# Fitting a nanobody to a helical face of SdhE

A surface that mixes aromatic rings with polar and charged groups makes conflicting demands on a binder. Covering the rings drives off water, but any polar group buried along the way needs a new partner. The FAD assembly factor SdhE, from Pseudomonadota, posed this problem across a helical face and its adjoining loops.

Target sequence: MSQVEHVLWPRNVVRWRSRRGILELDLILMPFFDAYYHHLTPDQRHLHQWLLSQADADLQKWIFRKDRDPDLDPLHLSWIDFVSESVPSPII

Starting nanobody (VHH): QVQLVESGGGLVQVGGSLRLSCVVSGSVSRLRRMGWYRQAPGKRREMVADIASNGFAVYAGSVKGRFTISRDNAKKTSYLQMNNVKPEDTGVYYCRLTLNADYWGQGTQVTVSS

Backbone model:
Amino acid sequence: MSQVEHVLWPRNVVRWRSRRGILELDLILMPFFDAYYHHLTPDQRHLHQWLLSQADADLQKWIFRKDRDPDLDPLHLSWIDFVSESVPSPII
Amino acid sequence: QVQLVESGGGLVQVGGSLRLSCVVSGSVSRLRRMGWYRQAPGKRREMVADIASNGFAVYAGSVKGRFTISRDNAKKTSYLQMNNVKPEDTGVYYCRLTLNADYWGQGTQVTVSS
Repeated sequence: MSQVEHVLWPRNVVRWRSRRGILELDLILMPFFDAYYHHLTPDQRHLHQWLLSQADADLQKWIFRKDRDPDLDPLHLSWIDFVSESVPSPII
Repeated sequence: QVQLVESGGGLVQVGGSLRLSCVVSGSVSRLRRMGWYRQAPGKRREMVADIASNGFAVYAGSVKGRFTISRDNAKKTSYLQMNNVKPEDTGVYYCRLTLNADYWGQGTQVTVSS
């Protein structure tokens, strides 16, 4: 018998997981953590944990190439957008 | 060039309501993150609320449940509805737009009196 526990990570674990070791991701995820994490509701923190649990290749695809799989949960899509807008982007 | 114009600031009684508006003008085809920040004398400018282009919003804990940020992308406008205001809400409120850089308005004073 296994049950999925919906447990928020400690703040220091979230901070540690925000550093991916890839410059373009670190330039978004670290400043996002510093500026926003302490303001997030528990539900939003769960969304962020979901995001930080994804592979770096998926994060790069979703955030920088704007290649969003149509099967992604709409709430997750909205969270990706919120996080990706946390830094300036060139005007096209 | 991009300009942000705040309006709606002024004097409000404790427990009262006030609505701030920020209009973005200039040659801008797409808006991204918009936000409201505030600064009391002698303190750092702090985030009050931020809203993404899709309407998803984040609030500072001190205003959650009392303030609501919203936006009208067609009018290039963000709004901050301030309800049940407290003395600690007093300060200069700045509109923020994140685009190719961070843009800031000149600020509008909100003063909460009893």

All structures and effects described here came from a prediction model, so real binding may differ. Numbering runs sequentially along each chain and follows no antibody convention.

At the start, the binder's CDR2 lay against target Tyr36, Trp79 and Phe82, CDR1 reached the segment around Glu85, and CDR3 met the loop from Val87 to Ser89. Framework residues touched target Tyr36, His39 and Thr41. Each design altered the binder and was compared with the parent sequence, meaning the best one found up to that point.

## CDR3, CDR1 and the target's C-terminal stretch

The first design was p.Leu99Ile in CDR3, where the leucine made a backbone-to-backbone hydrogen bond with target Ser89. Computed binding held level, and the parent sequence stayed. Ile99 kept that bond, although binder Arg33 lost its backbone bond to target Glu85. A main-chain contact would plausibly be indifferent to which of these isomers carried it.

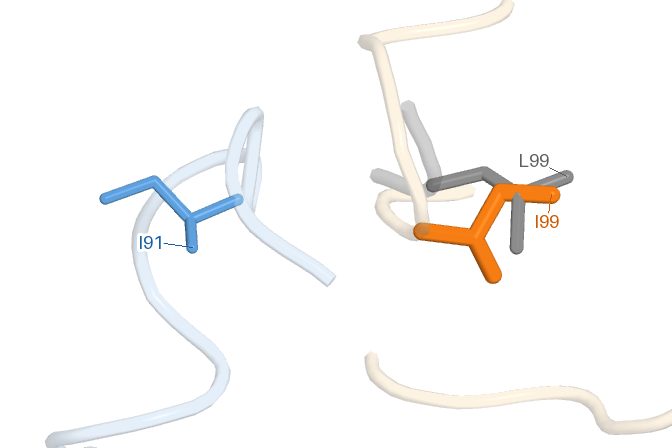
The p.Leu99Ile substitution near target Ile91, with the old side chain in gray, the new one in orange and target residues in blue. Only one of the repeated predictions is pictured each time, with dashes for its possible hydrogen bonds; the description keeps to bonds found in a majority of the models.

In CDR1, p.Arg30Lys/p.Arg32Asp replaced a pair of arginines. Arg30 sat near the like charge of target Lys66, while Arg32 hydrogen-bonded to the backbone of target Ser84 and Val87 and rested against Glu85. Computed binding went down, and the pair was dropped. Lys30 found no stable contact, and Asp32 lost the arginine's bonds while bringing a negative charge close to Glu85. Binder Arg33 again lost its backbone bond. Asp32 was the likelier culprit, though it was never tested alone.

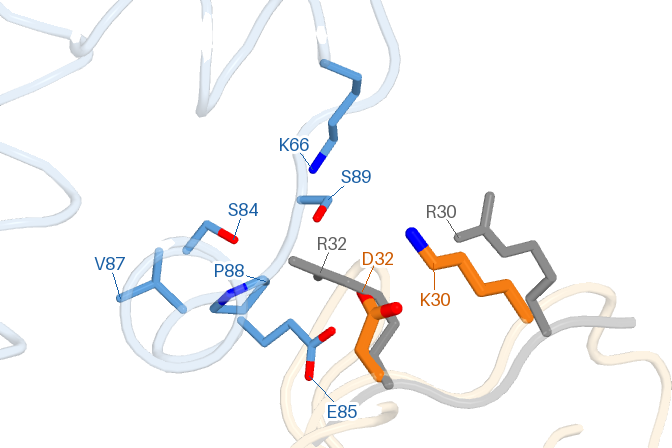
The p.Arg30Lys/p.Arg32Asp substitutions with target Lys66, Ser84, Glu85 and Val87.

## CDR2 and the aromatic patch

The design p.Ser29Asn/p.Asp50Met changed a CDR1 serine that grazed target Ile92 and a CDR2 aspartate that both packed against and hydrogen-bonded to target Tyr36. Computed binding fell steeply, and neither substitution was kept. The model could not place this binder reliably, so there were no new contacts to read. Methionine cannot match a carboxylate as a partner for the tyrosine hydroxyl, which may have mattered, but Asn29 could also have contributed.

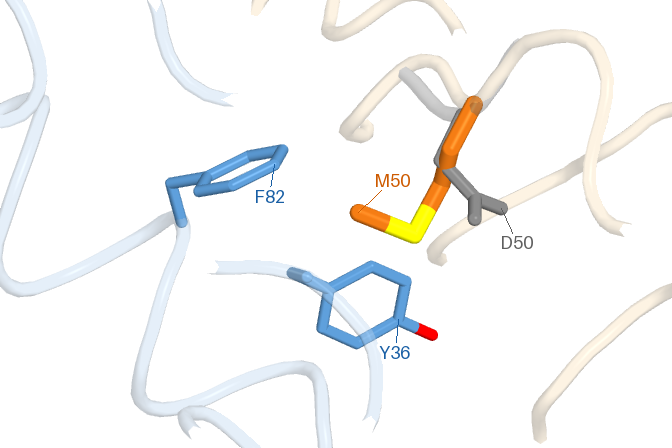
The p.Asp50Met substitution beside target Tyr36 and Phe82.

Next came p.Ala52Lys, at a CDR2 position whose methyl group lay against target Phe82. It brought a large drop in computed binding and was discarded. No dependable pose emerged. A long, charged side chain probably found neither room nor water where the alanine had met the ring.

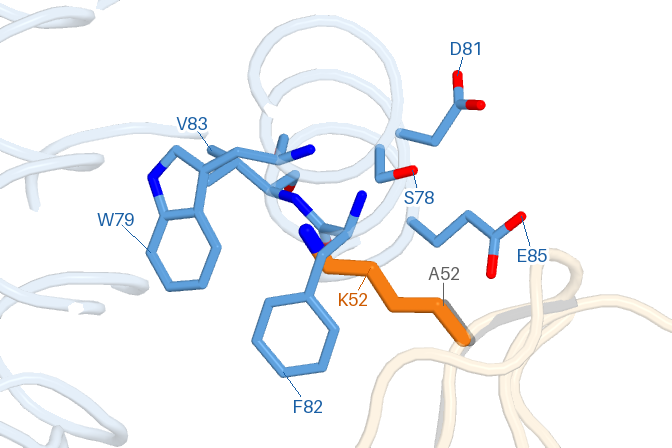
The p.Ala52Lys substitution, overlaid on the parent's pose, among target Ser78, Trp79, Asp81, Phe82 and Glu85.

With p.Ala52Leu/p.Ala101Thr, the same alanine on target Phe82 changed along with a CDR3 alanine that only brushed target Pro88. Computed binding went far down, leaving the parent sequence in place. The pose was again uncertain. Leucine suits an aromatic neighbor chemically, so its size was the more likely difficulty, although the effect of Thr101 could not be separated out.

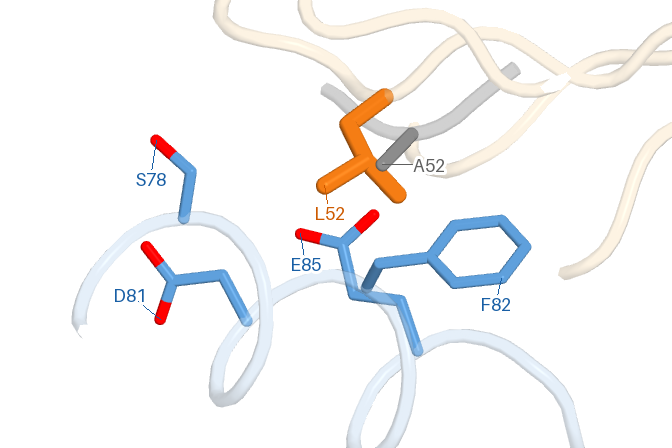
The p.Ala52Leu substitution with target Ser78, Asp81, Phe82 and Glu85.

In p.Phe56Leu/p.Asp102Val, the original CDR2 phenylalanine packed against target Gln44, Trp79 and Phe82, and the CDR3 aspartate skimmed target Pro88. Computed binding went up, and this became the parent sequence. Leu56 kept Trp79 and Phe82 but exchanged Gln44 for Ser78, while Val102 remained marginal. Binder Asn54 gained a hydrogen bond to the backbone of target Ser78, and binder Arg33 gained packing on Tyr36 while losing its backbone bond to Glu85. The smaller leucine may have let CDR2 settle against the helix, but the gain belonged to the pair.

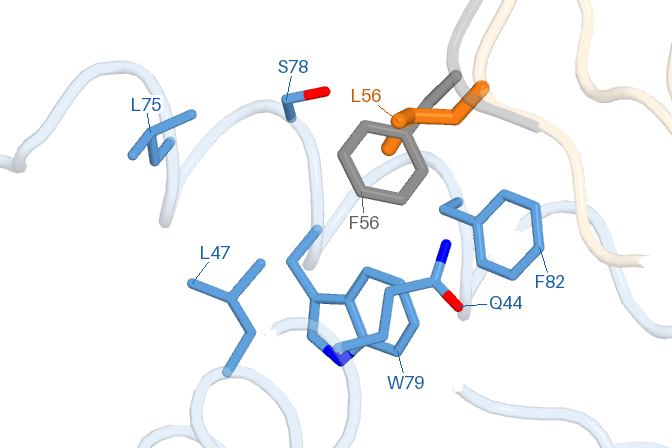
The p.Phe56Leu substitution with target Gln44, Ser78, Trp79 and Phe82.

## The CDR3 rim and the CDR2 contact face

The substitution p.Ala101Gly removed the methyl group from the CDR3 residue that brushed target Pro88. Computed binding was essentially unchanged, so alanine stayed. Glycine made the same glancing contact, suggesting that the methyl had contributed little.

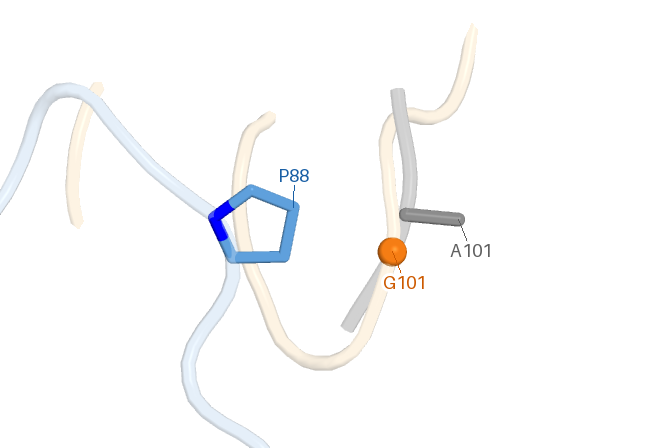
The p.Ala101Gly substitution beside target Pro88.

Both changes in p.Ala52Val/p.Leu56Met fell in CDR2, where Ala52 met target Phe82 and Leu56 covered target Ser78, Trp79 and Phe82. Down went computed binding, and the design was set aside. Met56 kept the leucine's partners, and Val52 touched Glu85 as well as Phe82. Binder Arg33 recovered its backbone bond to Glu85, but binder Asn54 lost its bond to Ser78, Met47 left Tyr36, and Arg32 came near the like charge of target Lys66. As with the other enlargements at position 52, extra bulk may have disturbed the fit.

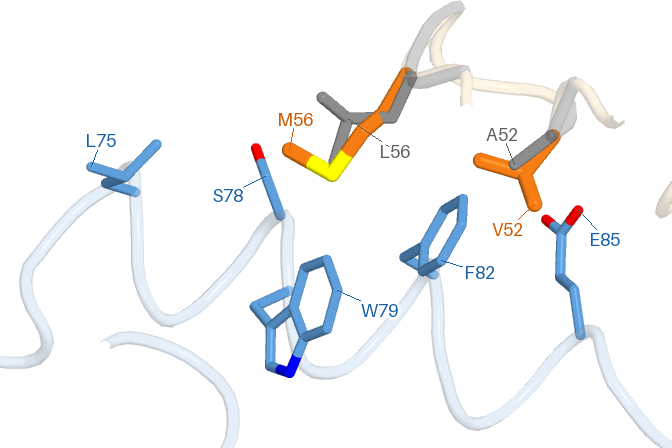
The p.Ala52Val/p.Leu56Met substitutions with target Ser78, Trp79, Phe82 and Glu85.

The design p.Ser53Tyr replaced a CDR2 serine that hydrogen-bonded to target Glu85 through both its backbone and its hydroxyl. Computed binding declined, and serine was retained. Tyr53 preserved only the backbone bond. Binder Arg33 regained its own bond to Glu85, while Arg32 again approached target Lys66. Tyrosine's hydroxyl presumably sat too far from the main chain to do the serine's job.

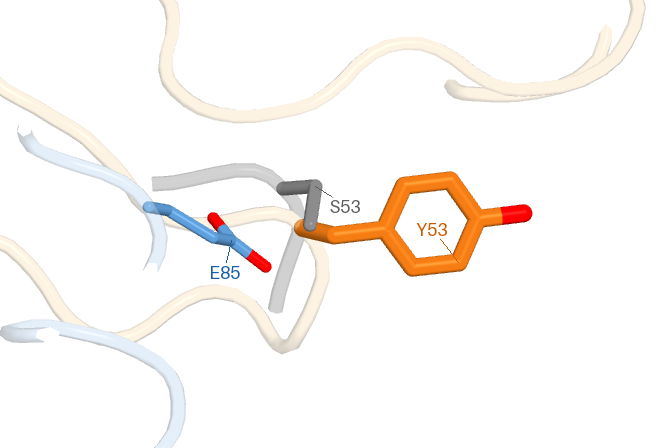
The p.Ser53Tyr substitution beside target Glu85.

Back in CDR3, p.Ala101Phe put a ring in place of the alanine at the edge of target Pro88. Computed binding hardly moved, and the parent sequence stood. Phe101 made no more than a light contact, and binder Arg32 lost its packing on target Ser89. With glycine and phenylalanine both tolerated, this side chain probably lay largely outside the interface.

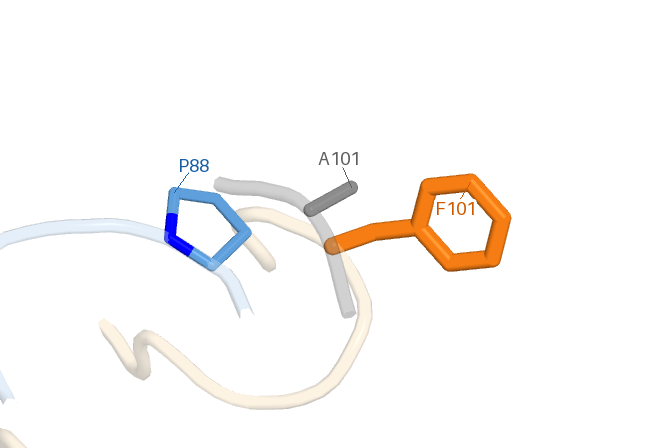
The p.Ala101Phe substitution beside target Pro88.

The pair p.Arg30Gln/p.Thr98Val involved a CDR1 arginine that by then had no persistent target contact and a CDR3 threonine lying against target Val87 and Pro88. Computed binding rose, and both substitutions were carried forward. Gln30 just reached target Ile92, and Val98 kept the threonine's partners. Valine has nearly the same shape, with a methyl for the hydroxyl, which should suit those nonpolar neighbors. Removing the charge at position 30 may also have helped, and neither change was isolated.

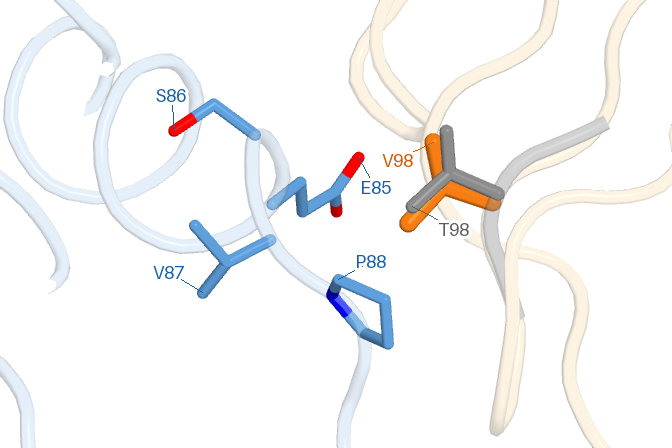
The p.Thr98Val substitution with target Glu85, Ser86, Val87 and Pro88.

## Around Tyr36, Ser78 and Phe82 of the target

In CDR2, p.Asp50Trp replaced the aspartate that packed on target Tyr36 and hydrogen-bonded to it. The result was a sharp fall in computed binding, so aspartate remained. The complex had no trustworthy pose. Like methionine earlier, tryptophan removed the carboxylate and added bulk, suggesting that this spot needed a compact hydrogen-bond acceptor.

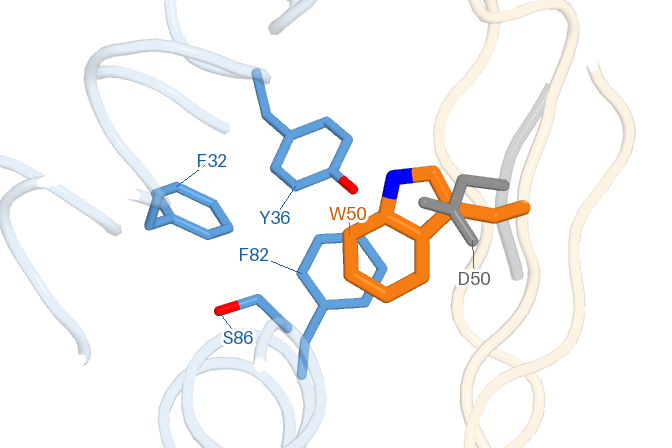
The p.Asp50Trp substitution among target Phe32, Tyr36, Phe82 and Ser86.

The substitution p.Asn54Ser shortened a CDR2 residue that hydrogen-bonded to the backbone and side chain of target Ser78. Computed binding went up, making this the new parent sequence. Ser54 simply packed against Ser78, without those bonds. Binder Asp50 now touched target Phe82 and Val58 reached Trp79, although Leu99 lost contact with Ile92. The smaller residue may have let CDR2 sit more snugly on the aromatic patch, outweighing the lost hydrogen bonds.

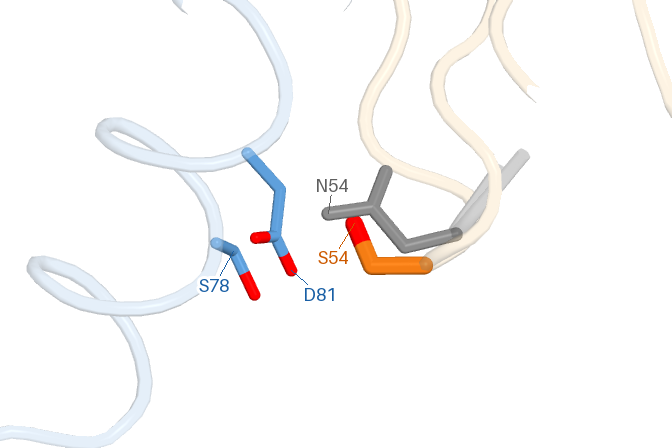
The p.Asn54Ser substitution with target Ser78 and Asp81.

In p.Ser53Gly/p.Tyr59Asn, the CDR2 serine bonded to target Glu85 changed together with a tyrosine that grazed target His39. Computed binding went down, and the pair was not kept. Gly53 held only the backbone bond, Asn59 remained peripheral, and binder Gly61 gained a backbone hydrogen bond to His39. Both replacements of Ser53 had thus lost the side-chain bond to Glu85, a plausible shared cause, though Asn59 may have played a part here.

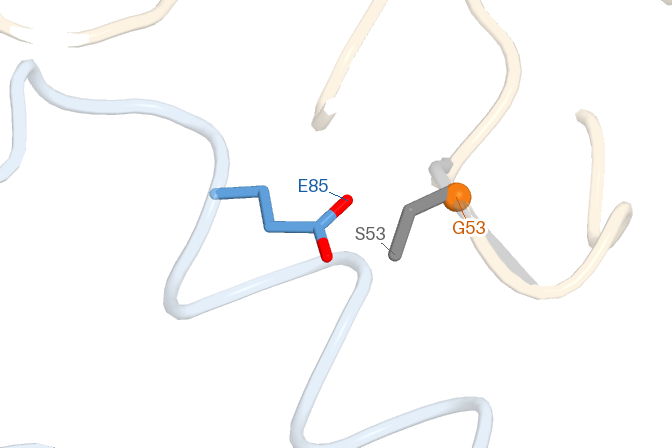
The p.Ser53Gly substitution beside target Glu85.

The design p.Ile51Leu/p.Val58Tyr altered a CDR2 isoleucine in faint contact with target Phe82 and a valine nestled among target His39, Leu40, Trp79 and Phe82. Computed binding dropped a long way, and the parent sequence was unchanged. The model offered no convincing pose. A tyrosine could easily have overfilled the valine's enclosed space, although Leu51 might also have disturbed the binder's own packing.

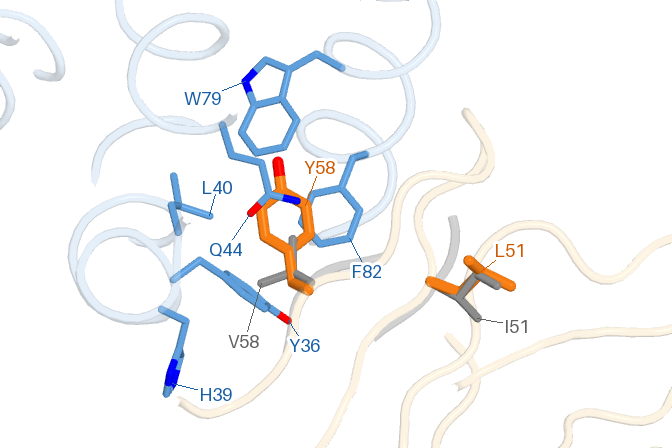
The p.Ile51Leu/p.Val58Tyr substitutions, overlaid on the parent's pose, with target Tyr36, His39, Leu40, Trp79 and Phe82.

In CDR1, p.Arg33Leu replaced an arginine that hydrogen-bonded to target Tyr36 and the backbone of Phe82, packed against Phe82, Glu85 and Ser86, and bonded to Glu85 through its own backbone. Computed binding went up by a large margin, and leucine entered the parent sequence. Leu33 gave up the side-chain hydrogen bonds but kept that packing and a main-chain bond with Glu85. The arginine's bonds had probably not repaid the cost of burying its charge, whereas leucine covered the same surface without that cost.

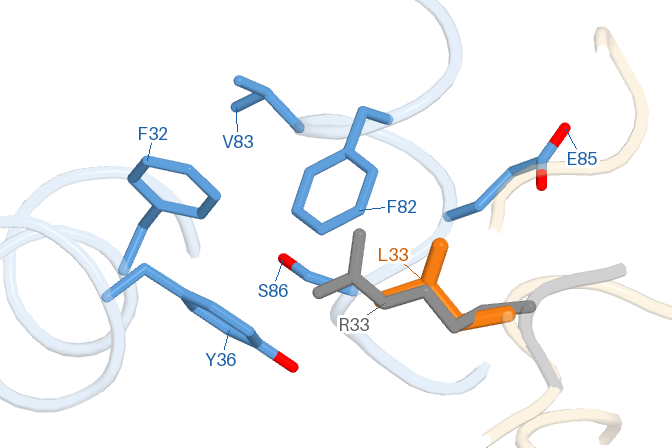
The p.Arg33Leu substitution among target Tyr36, Phe82, Glu85 and Ser86.

The substitution p.Leu56Met, now on its own, changed the CDR2 leucine lying on target Ser78, Trp79 and Phe82. Computed binding stayed about the same, and leucine was kept. Met56 had the same partners, and binder Ser54 picked up contact with target Asp81. Either aliphatic side chain seemed to fit. That pointed to Val52 as the cause of the earlier paired loss, although the parent sequence had changed in between.

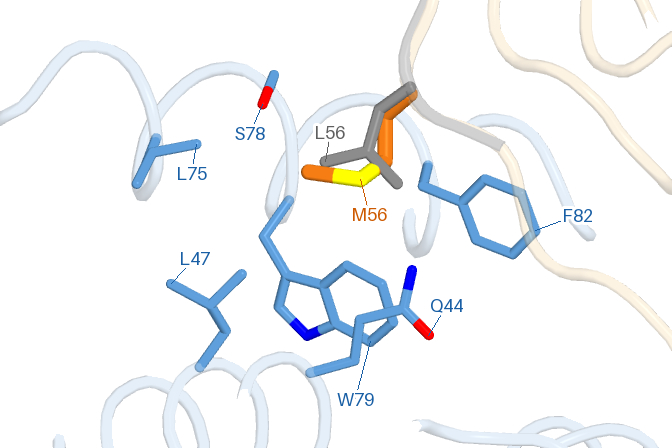
The p.Leu56Met substitution with target Ser78, Trp79 and Phe82.

## What the predictions favored on this face of SdhE

The best design carried p.Arg30Gln/p.Arg33Leu/p.Asn54Ser/p.Phe56Leu/p.Thr98Val/p.Asp102Val. Its computed binding was far above that of the starting nanobody, and its interface was modelled with confidence.

Final sequence: QVQLVESGGGLVQVGGSLRLSCVVSGSVSQLRLMGWYRQAPGKRREMVADIASSGLAVYAGSVKGRFTISRDNAKKTSYLQMNNVKPEDTGVYYCRLVLNAVYWGQGTQVTVSS

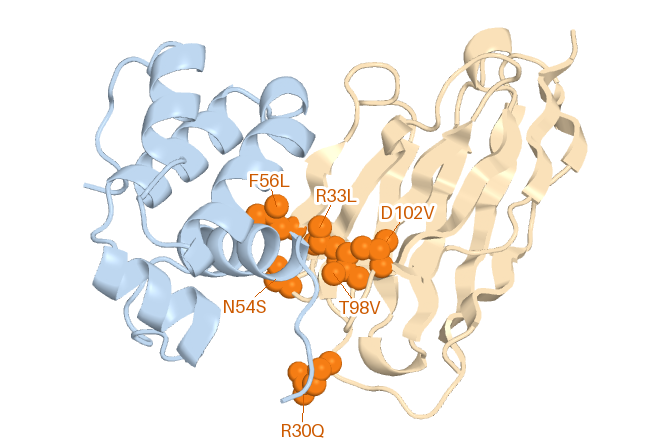
The final complex, with the target in pale blue, the binder in pale orange and side chains that differ from the start as orange spheres.

The predictions favored compact, nonpolar side chains around target Phe82 and its neighbors: leucine at binder position 33, alanine at 52, leucine or methionine at 56, and valine at 58. A small serine at 54 was preferred to asparagine. Valine at 98 appeared to suit target Val87 and Pro88, although, like Leu56, it arrived with a second substitution.

Among the polar contacts, the predictions favored keeping binder Asp50 for target Tyr36, Ser53 for Glu85 and, less certainly, Arg32 for the backbone of Ser84 and Val87. Binder positions 57 and 99 bonded to target Gln44 and Ser89 through their main chains, and position 101 tolerated both glycine and phenylalanine.

The features to avoid, on this computed evidence, were extra bulk at binder positions 50, 52 and probably 58, a long charged side chain against target Phe82, loss of the serine at 53, and probably an acid at 32 beside target Glu85.